Researcher: The target is a pentatricopeptide repeat-containing protein from Mesangiospermae.

Target sequence: MPSADHYGIMVYLLGRAGRLDKAHGLIKSMPMRPNVGVWGALLLTCQLHSNVELGEIAAQHCIEMEPDSSGYCSLLANIYASAERWDDAKRLRKMMEETKLTKTPGCSWMEST

Starting antibody Fv, numbered sequentially along each chain: VH: EVQLVESGGGLIQPGGSLRLSCAASGLTLSGYLMSWVRQAPGKGLEWVSVIYIIGKTDYADSVKGRFTISRDNSKNTLYLQMNSLRAEDTAVYYCARLDDSDISWGQGTLVTVSS VL: DIQMTQSPSSLSASVGDRVTITCQASQDISDVLNWYQQKPGKAPKLLIYDASSLETGVPSRFSGSGSGTDFTFTISSLQPEDIATYYCQQLLDVPWTFGQGTRLEIK

Computed backbone of the complex, before any changes:
């Protein structure tokens, strides 16, 4: 019985072999919800092959699952850079800084209207 | 016409070195995985090496440390540097371009390692 | 490493026969398996990719099936031009190993 971790290994192997669309299809066919490791495997192999489109998809899932982790945004920025998408990399880094600034500690949240 | 053409094969003594080339015409090598596969006379196919798009490489254990795969995108050419050659390296060497599920093969070049 | 065991090593059949060749992988490779035809003195020719998908320009008498560890290659009606050696190859994990080959002859 394959676990989510087994699917993560298969996604990584497919992605490393340059079969990124097939790896994405495997994730979508999983009988259980993919964990962050599965999407992280796709993201990592998108960097190996400079695949921006699938890298964006994988990174979005990883960030939604672990929003306090900065590693996934860094990987996506590296993908943009490898594809010479410098404006996209800069925009992503700006968005990361603004996300940190919107978290307000203390007894309540503060918002501008 | 789309072609991969290997060259650089020949007769070499054990311990010698040889560099194979794979030149492409009608297609590009940049942006694709490239691989070497060999076949000893009368024997089956054996995977040798791959170079990934970003330049990372992998090798079969039988050639690791002796063979180096590389490419020069400006010349549209793949290379296999073979050092410390052994009799068991005698084979026809094919280059291959991997485009997702599609594979294009060259015609092969013969390397013979014999004293 | 993933070992590929191909059966039989050689096969003799008549024109019009159904021919079946099998490959077994030592571990789950999903459907990431190719079948090749190689005629003497020539480079291998891709016939089937991803276990069952027919390459463009390949006659429909060739087919493949399987997933996981057990794979089958079939020629539905053998033709004289099908004399060749056939190989499977897994492309899931390096080293991308081949089966040992099946030499096909016409009776």
């Amino acid at each position: 019985m394959p676990s989510a971790d087994h699917y993560g290994i298969m996604v990584y192997l497919l992605g490393r072999a340059g079969r990124l669309d097939k790896a994405h299809g495997l994730i979508k066919s999983m009988p259980m919800r993919p964990n962050v490791g599965v999407w992280g495997a796709l993201l990592l192999t998108c960097q190996l092959h400079s695949n921006v489109e699938l890298g964006e998809i994988a990174a979005q899932h990883c960030i939604e699952m672990e929003p306090d982790s900065s590693g996934y945004c860094s990987l996506l920025a590296n993908i943009y850079a490898s594809a010479e998408r410098w404006d996209d990399a800069k925009r992503l880094r700006k968005m990361m800084e603004e996300t940190k600034l919107t978290k307000t500690p203390g007894c309540s949240w503060m918002e501008s209207t | 016409e789309v072609q991969l053409v290997e060259s650089g094969g020949g007769l070499i003594q054990p311990g010698g070195s040889l560099r194979l080339s794979c030149a492409a015409s009608g297609l590009t090598l940049s942006g694709y995985l490239m691989s070497w596969v060999r076949q000893a006379p009368g024997k089956g196919l054996e995977w040798v090496s791959v170079i990934y798009i970003i330049g990372k490489t992998d090798y079969a254990d039988s050639v690791k440390g002796r063979f180096t795969i590389s490419r020069d995108n400006s010349k549209n050419t793949l290379y296999l540097q073979m050092n410390s050659l052994r009799a068991e390296d005698t084979a026809v060497y094919y280059c291959a371009r991997l485009d997702d599920s599609d594979i294009s093969w060259g015609q092969g070049t013969l390397v013979t390692v014999s004293s | 490493d993933i070992q590929m065991t191909q059966s039989p090593s050689s096969l003799s059949a008549s024109v019009g026969d159904r021919v079946t060749i099998t490959c077994q992988a030592s571990q789950d490779i999903s459907d990431v398996l190719n079948w090749y035809q190689q005629k003497p003195g020539k480079a291998p020719k891709l016939l089937i990719y991803d276990a069952s998908s027919l390459e463009t320009g390949v006659p429909s008498r060739f087919s493949g099936s399987g997933s996981g560890t057990d794979f089958t290659f079939t020629i539905s009606s053998l033709q004289p031009e099908d004399i060749a050696t056939y190989y499977c190859q897994q492309l899931l994990d390096v080293p991308w190993t081949f089966g040992q080959g099946t030499r096909l002859e016409i009776k």

All binding outcomes here are predictions drawn from computed models of the complex, with neither structures nor binding measured.

What does heavy S101H do?

Modeller: Predicted binding is unchanged. Serine and histidine both only graze target R19, so the larger side chain finds little to do. Heavy Y52 picks up a hydrogen bond to target R16, with no evident benefit overall. The starting design remains the current lead.

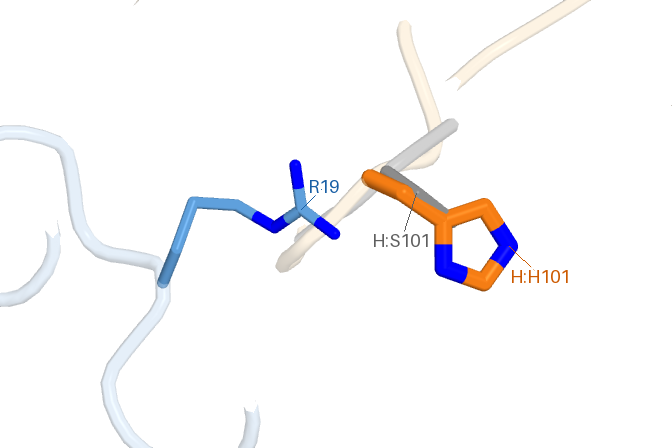
Heavy S101H beside target R19, with the old side chain in gray, the new one in orange and target residues in blue. Dashes in these pictures mark polar contacts in a single prediction; the text goes by what most predictions agree on, which may be fewer bonds.

Researcher: And heavy I53V, in CDR-H2?

Modeller: It is predicted to improve binding and becomes the current lead. Valine rests against target H49 as isoleucine does, while neighboring heavy I54 gains a backbone-to-backbone hydrogen bond with target L48. Trimming one carbon may let the loop settle close enough for the backbones to pair.

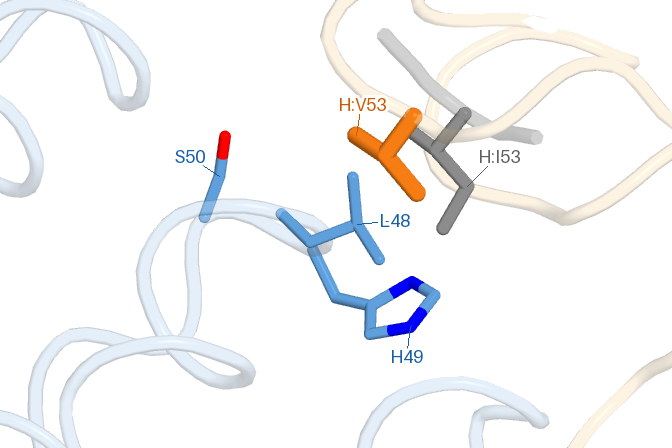
Heavy I53V with target L48, H49 and S50.

Researcher: What about heavy Y52I and D58E together with light I29W and D31Q?

Modeller: That variant is far less likely to bind, by the model, which cannot place it reliably. In the current lead, heavy Y52 lies against target R16, L48 and H49, and light D31 forms a salt bridge with target K22. The other two positions make no stable contact. Losing the ring or the charge could be costly, but the mutations cannot be separated here.

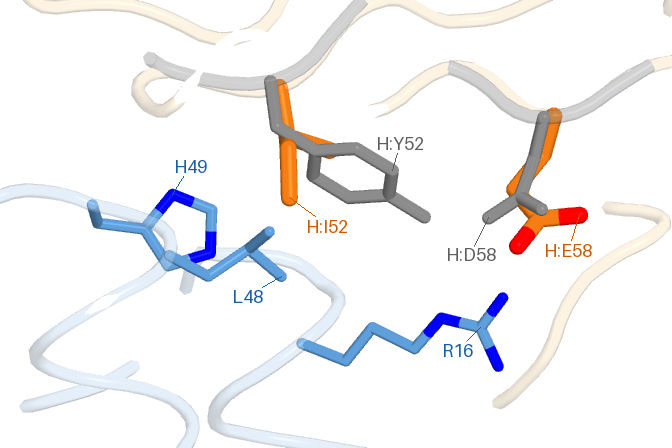
Heavy Y52I and D58E with target R16, L48 and H49, the variant overlaid on the earlier design's pose.

Researcher: How does light I29N fare alone?

Modeller: It is predicted to bind worse. Neither residue holds a contact with the target, yet light D31 loses its salt bridge to target K22, and light V32 meets that lysine instead. The isoleucine probably supports the shape of CDR-L1, so a polar replacement could shift the aspartate out of position.

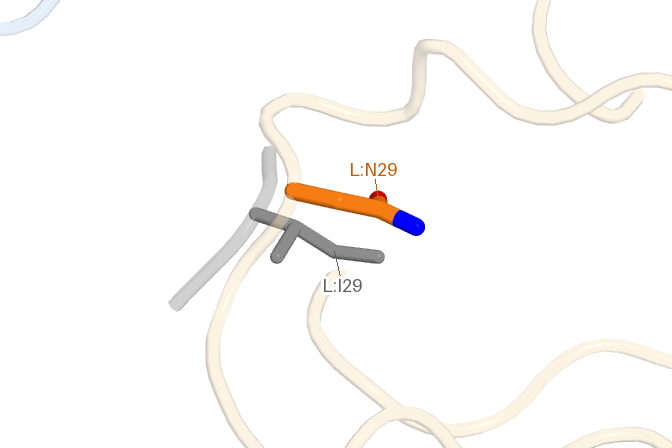
Light I29N, with no target residue near enough to be drawn.

Researcher: Suppose we combine heavy I54L and S101F with light S30L and L92F.

Modeller: Predicted binding is greatly reduced, and no trustworthy complex emerges. In the current lead, heavy I54 sits against target L48 and light L92 covers target M10, L13 and L14, while the two serines just brush the target. A change of shape may disrupt those close fits, though no single mutation can be blamed.

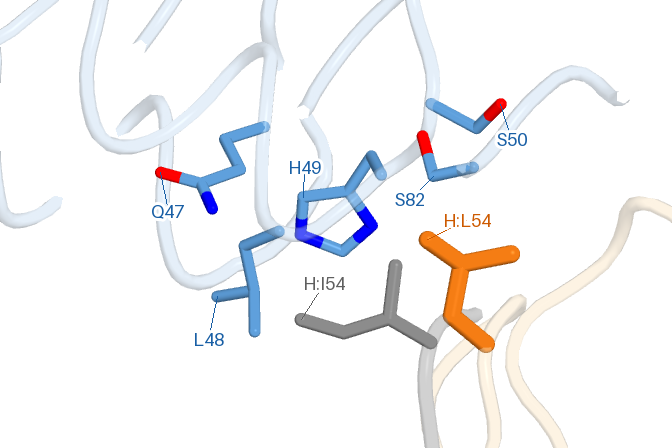
Heavy I54L with target Q47, L48, H49, S50 and S82.

Researcher: What happens with heavy D58P?

Modeller: The mutation is predicted to impair binding. Position 58 has no persistent target contact before or after, but heavy L33 loses touch with target G18. Proline restricts the backbone and lacks an amide hydrogen, so it may distort the strand flanking CDR-H2.

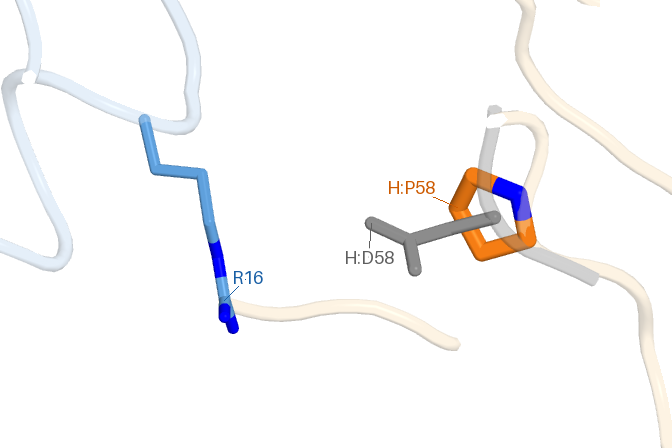
Heavy D58P near target R16.

Researcher: And heavy I54Y?

Modeller: Predicted binding stays about the same, so the current lead stands. Tyrosine reaches target R16 and H49 as well as L48, and light V32 gains target L14. However, the backbone hydrogen bond to L48 goes, heavy L33 leaves target G18 and H49, and heavy Y52 leaves target L48. Heavy K56 also comes near the like-charged target R16. The gains and losses appear to cancel.

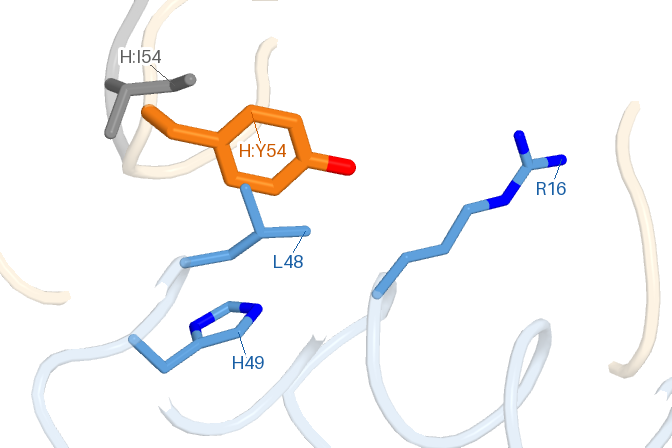
Heavy I54Y with target R16, L48 and H49, the old binder overlaid on the new pose.

Researcher: What does light D28V change?

Modeller: The model finds it about as likely to bind as the current lead, and it is not kept. Neither aspartate nor valine engages the target consistently, which may be why swapping a charge for a hydrophobic group matters so little.

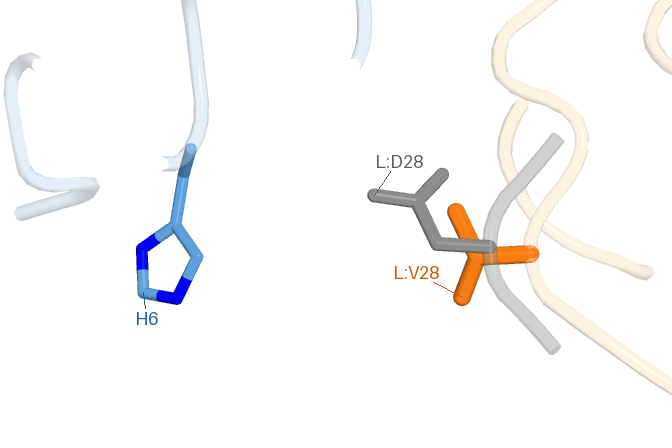
Light D28V near target H6.

Researcher: How about heavy Y52F?

Modeller: It is predicted to bind far worse. The ring still lies against target R16, L48 and H49, and the only contact lost is between heavy L33 and target G18, which hardly explains so large a drop. The chemical difference is the hydroxyl. Tyrosine hydrogen-bonds to R16 in the S101H variant, so that polar group may matter, although the bond is not evident in the current lead.

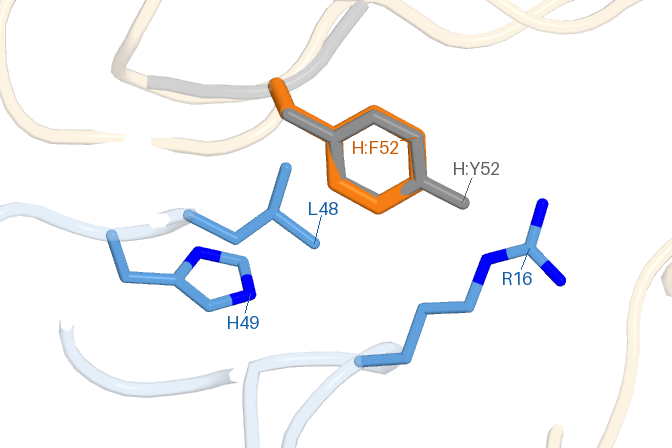
Heavy Y52F with target R16, L48 and H49.

Researcher: Next is heavy Y52L with light I29D, S30E and L91M.

Modeller: Predicted binding falls sharply, and the model settles on no dependable arrangement. Light S30 and L91 only skim target M10 and A17 in the current lead. The variant also replaces heavy Y52 and light I29, each already sensitive to a single mutation, so those are plausible but unproven causes.

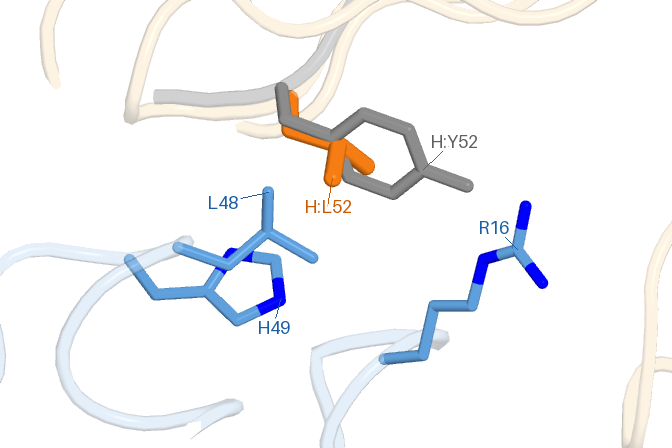
Heavy Y52L with target R16, L48 and H49, the variant overlaid on the earlier design's pose.

Researcher: What about heavy K56Q?

Modeller: Predicted binding is improved, and this variant becomes the current lead. Glutamine keeps the contact that lysine makes with target L48, and no new contact appears. A likely explanation is electrostatic: a neutral side chain preserves the packing while removing a positive charge from the neighborhood of target R16.

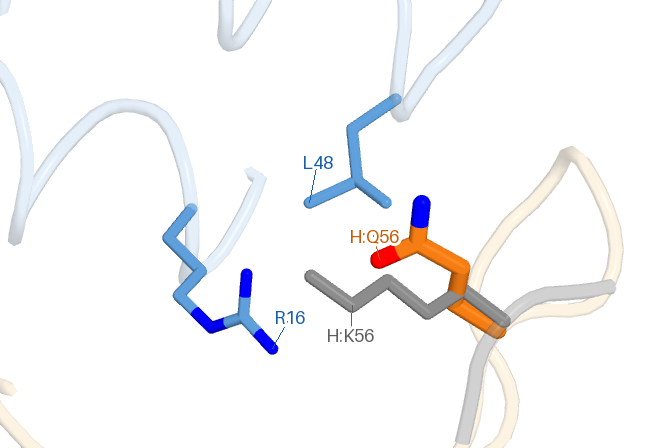
Heavy K56Q with target R16 and L48.

Researcher: And light D31H?

Modeller: By the model, it is much less likely to bind. Aspartate forms a salt bridge with target K22, whereas the mostly neutral histidine makes no lasting contact. Heavy L33 also loses target G18. Heavy D100 moves away from the like-charged target D21, but any relief is evidently too small. As with light I29N, predicted binding falls when the bridge to K22 is lost.

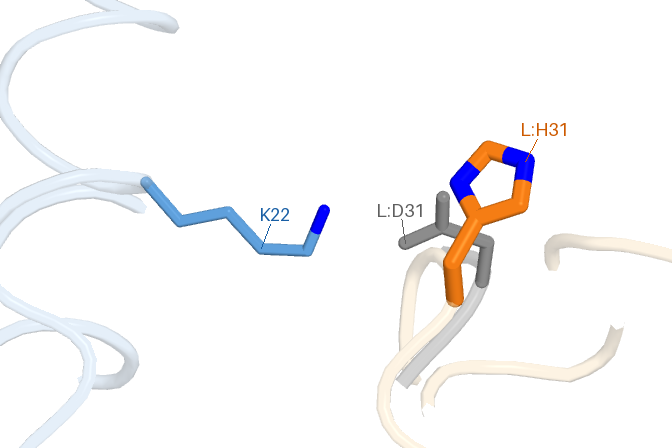
Light D31H with target K22.

Researcher: Take heavy Y52H with light D50Q, L91F and L92F.

Modeller: This combination is predicted to impair binding severely, leaving the complex too uncertain to read contacts from. It removes the charge with which light D50 bridges target R19 and K22, replaces the heavy tyrosine, and enlarges both leucines facing the target stretch from M10 to A17. Their separate effects are unknown.

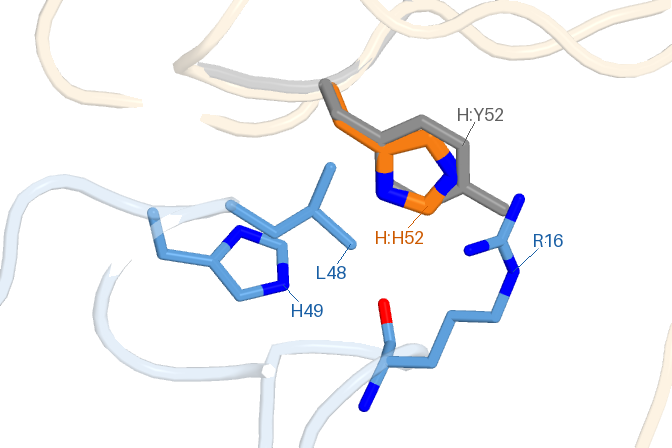
Heavy Y52H with target R16, L48 and H49, the variant overlaid on the earlier design's pose.

Researcher: What does heavy S101H do now that I53V and K56Q are in place?

Modeller: Again it makes no real difference to predicted binding. Histidine stays at the fringe of target R19, just like serine, and the current lead is retained.

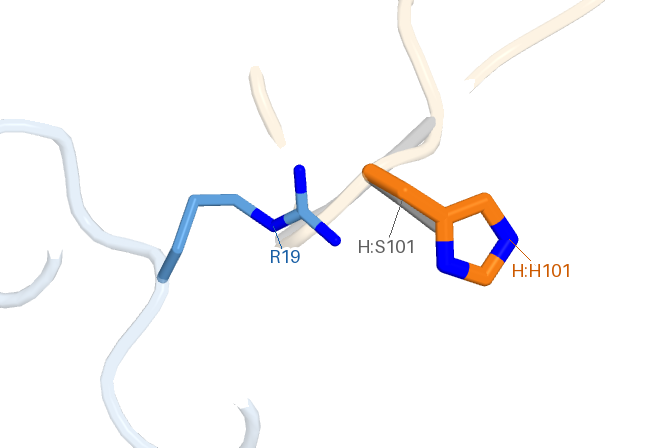
Heavy S101H beside target R19.

Researcher: What if heavy L98N and S101H come with light S30L and L91F?

Modeller: That variant is predicted to bind better, and all four mutations enter the current lead. Light L30 reaches target M10, where serine has no stable contact, and light F91 turns a glancing touch on target A17 into real packing. Heavy N98, like the leucine, has no steady contact, and heavy H101 still only grazes target R19.

Elsewhere, heavy L33 trades target G18 for A17, light V32 gains target L14, light L92 gives up target M10, and heavy D100 is no longer close to target D21. Fuller hydrophobic coverage of the helix is a reasonable explanation, especially as S101H alone is neutral, but no variant isolates the other three mutations.

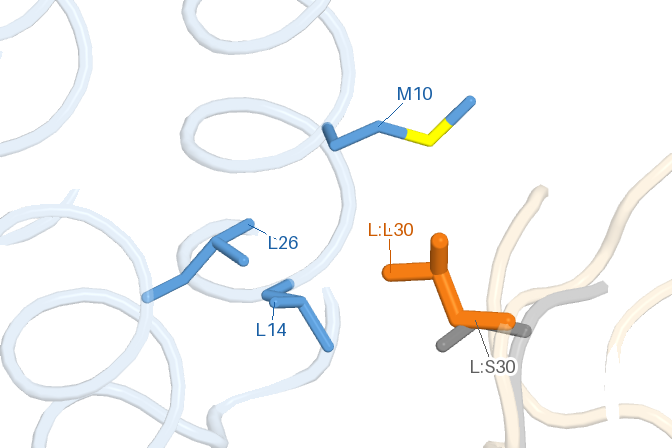
Light S30L with target M10, L14 and L26.

Researcher: How about heavy L33Y, Y52F and D58N with light D50A?

Modeller: Predicted binding is much reduced, with no reliable placement on the target. In the current lead, heavy Y52 hydrogen-bonds to target R16, heavy D58 now forms a salt bridge with it, and light D50 bridges target R19 and K22. The variant removes the groups behind those interactions and adds bulk where heavy L33 meets target A17 and H49. Y52F is damaging alone in an earlier design, but the others may contribute.

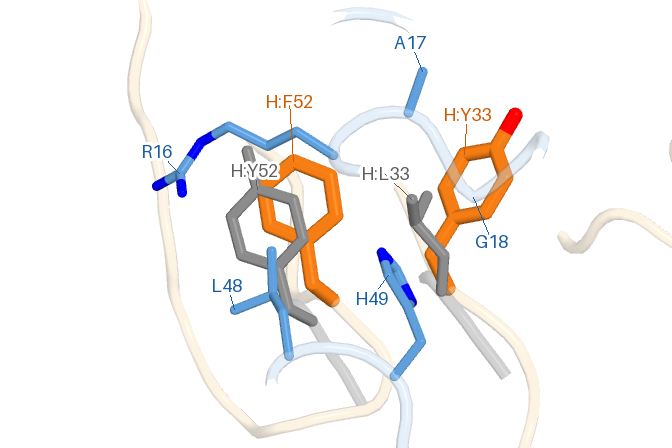
Heavy L33Y and Y52F with target R16, A17, G18, L48 and H49, the variant overlaid on the earlier design's pose.

Researcher: And heavy V53T, I54D and D99L with light V32L?

Modeller: It is predicted to bind far worse. Heavy T53 and D54 both touch target L48, but their backbone hydrogen bonds to it are gone, as is position 54's contact with target Q47. Heavy Q56 loses target L48 too. Light L32 adds target K22 to its contact with L14, while light L92 loses L14. Heavy position 99 stays out of steady contact. A charged aspartate against a leucine may unsettle CDR-H2, though the mutations are not tested separately.

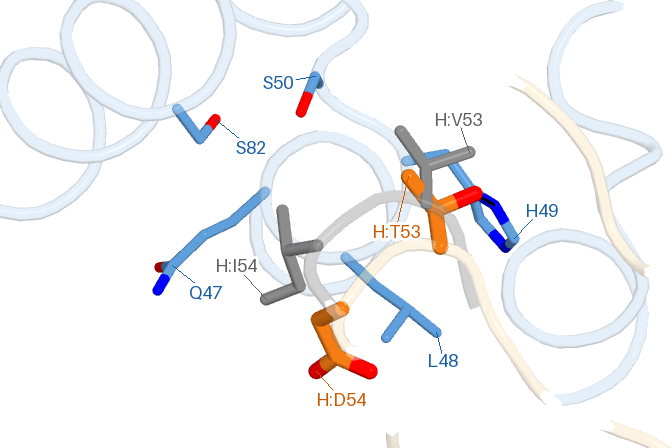
Heavy I54D and V53T with target Q47, L48, H49, S50 and S82.

Researcher: Which design is best overall?

Modeller: The one carrying heavy I53V, K56Q, L98N and S101H with light S30L and L91F. It is predicted to bind far better than the starting design, and its interface is modelled with confidence.

Final sequence: VH: EVQLVESGGGLIQPGGSLRLSCAASGLTLSGYLMSWVRQAPGKGLEWVSVIYVIGQTDYADSVKGRFTISRDNSKNTLYLQMNSLRAEDTAVYYCARNDDHDISWGQGTLVTVSS VL: DIQMTQSPSSLSASVGDRVTITCQASQDILDVLNWYQQKPGKAPKLLIYDASSLETGVPSRFSGSGSGTDFTFTISSLQPEDIATYYCQQFLDVPWTFGQGTRLEIK

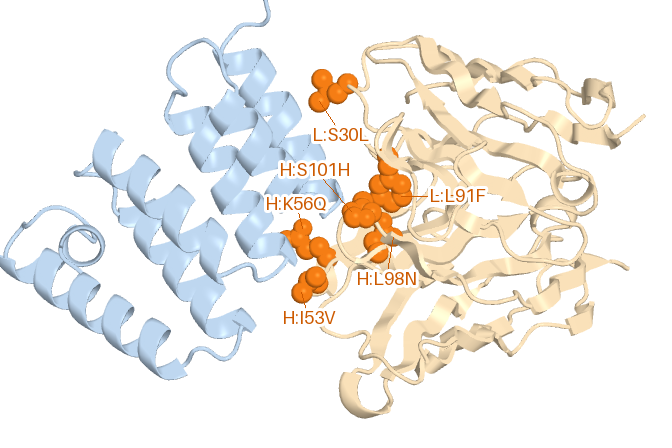
The whole final complex, with the target in pale blue, the binder in pale orange and side chains that differ from the start as orange spheres.

Researcher: What does this target want from a binder?

Modeller: The predictions favor acidic partners for its basic residues: light D31 and D50 for target K22, light D50 and heavy D100 for target R19, and heavy D58 for target R16. Light D31 has the most direct support.

They also favor hydrophobic cover for target M10, L13, L14 and A17, supplied by light L30, V32, F91, L92 and W96 with heavy L33. Around target L48 and H49, they favor tyrosine at heavy 52, a compact valine at 53 and neutral glutamine at 56. Heavy V53 and I54 hydrogen-bond to the L48 backbone, although tyrosine is tolerated at 54.

The models argue against removing the hydroxyl of heavy Y52, losing the charge of light D31, or keeping a positive charge at heavy 56. They also disfavor proline at heavy 58 and asparagine at light 29, a reminder that a residue can matter without touching the target.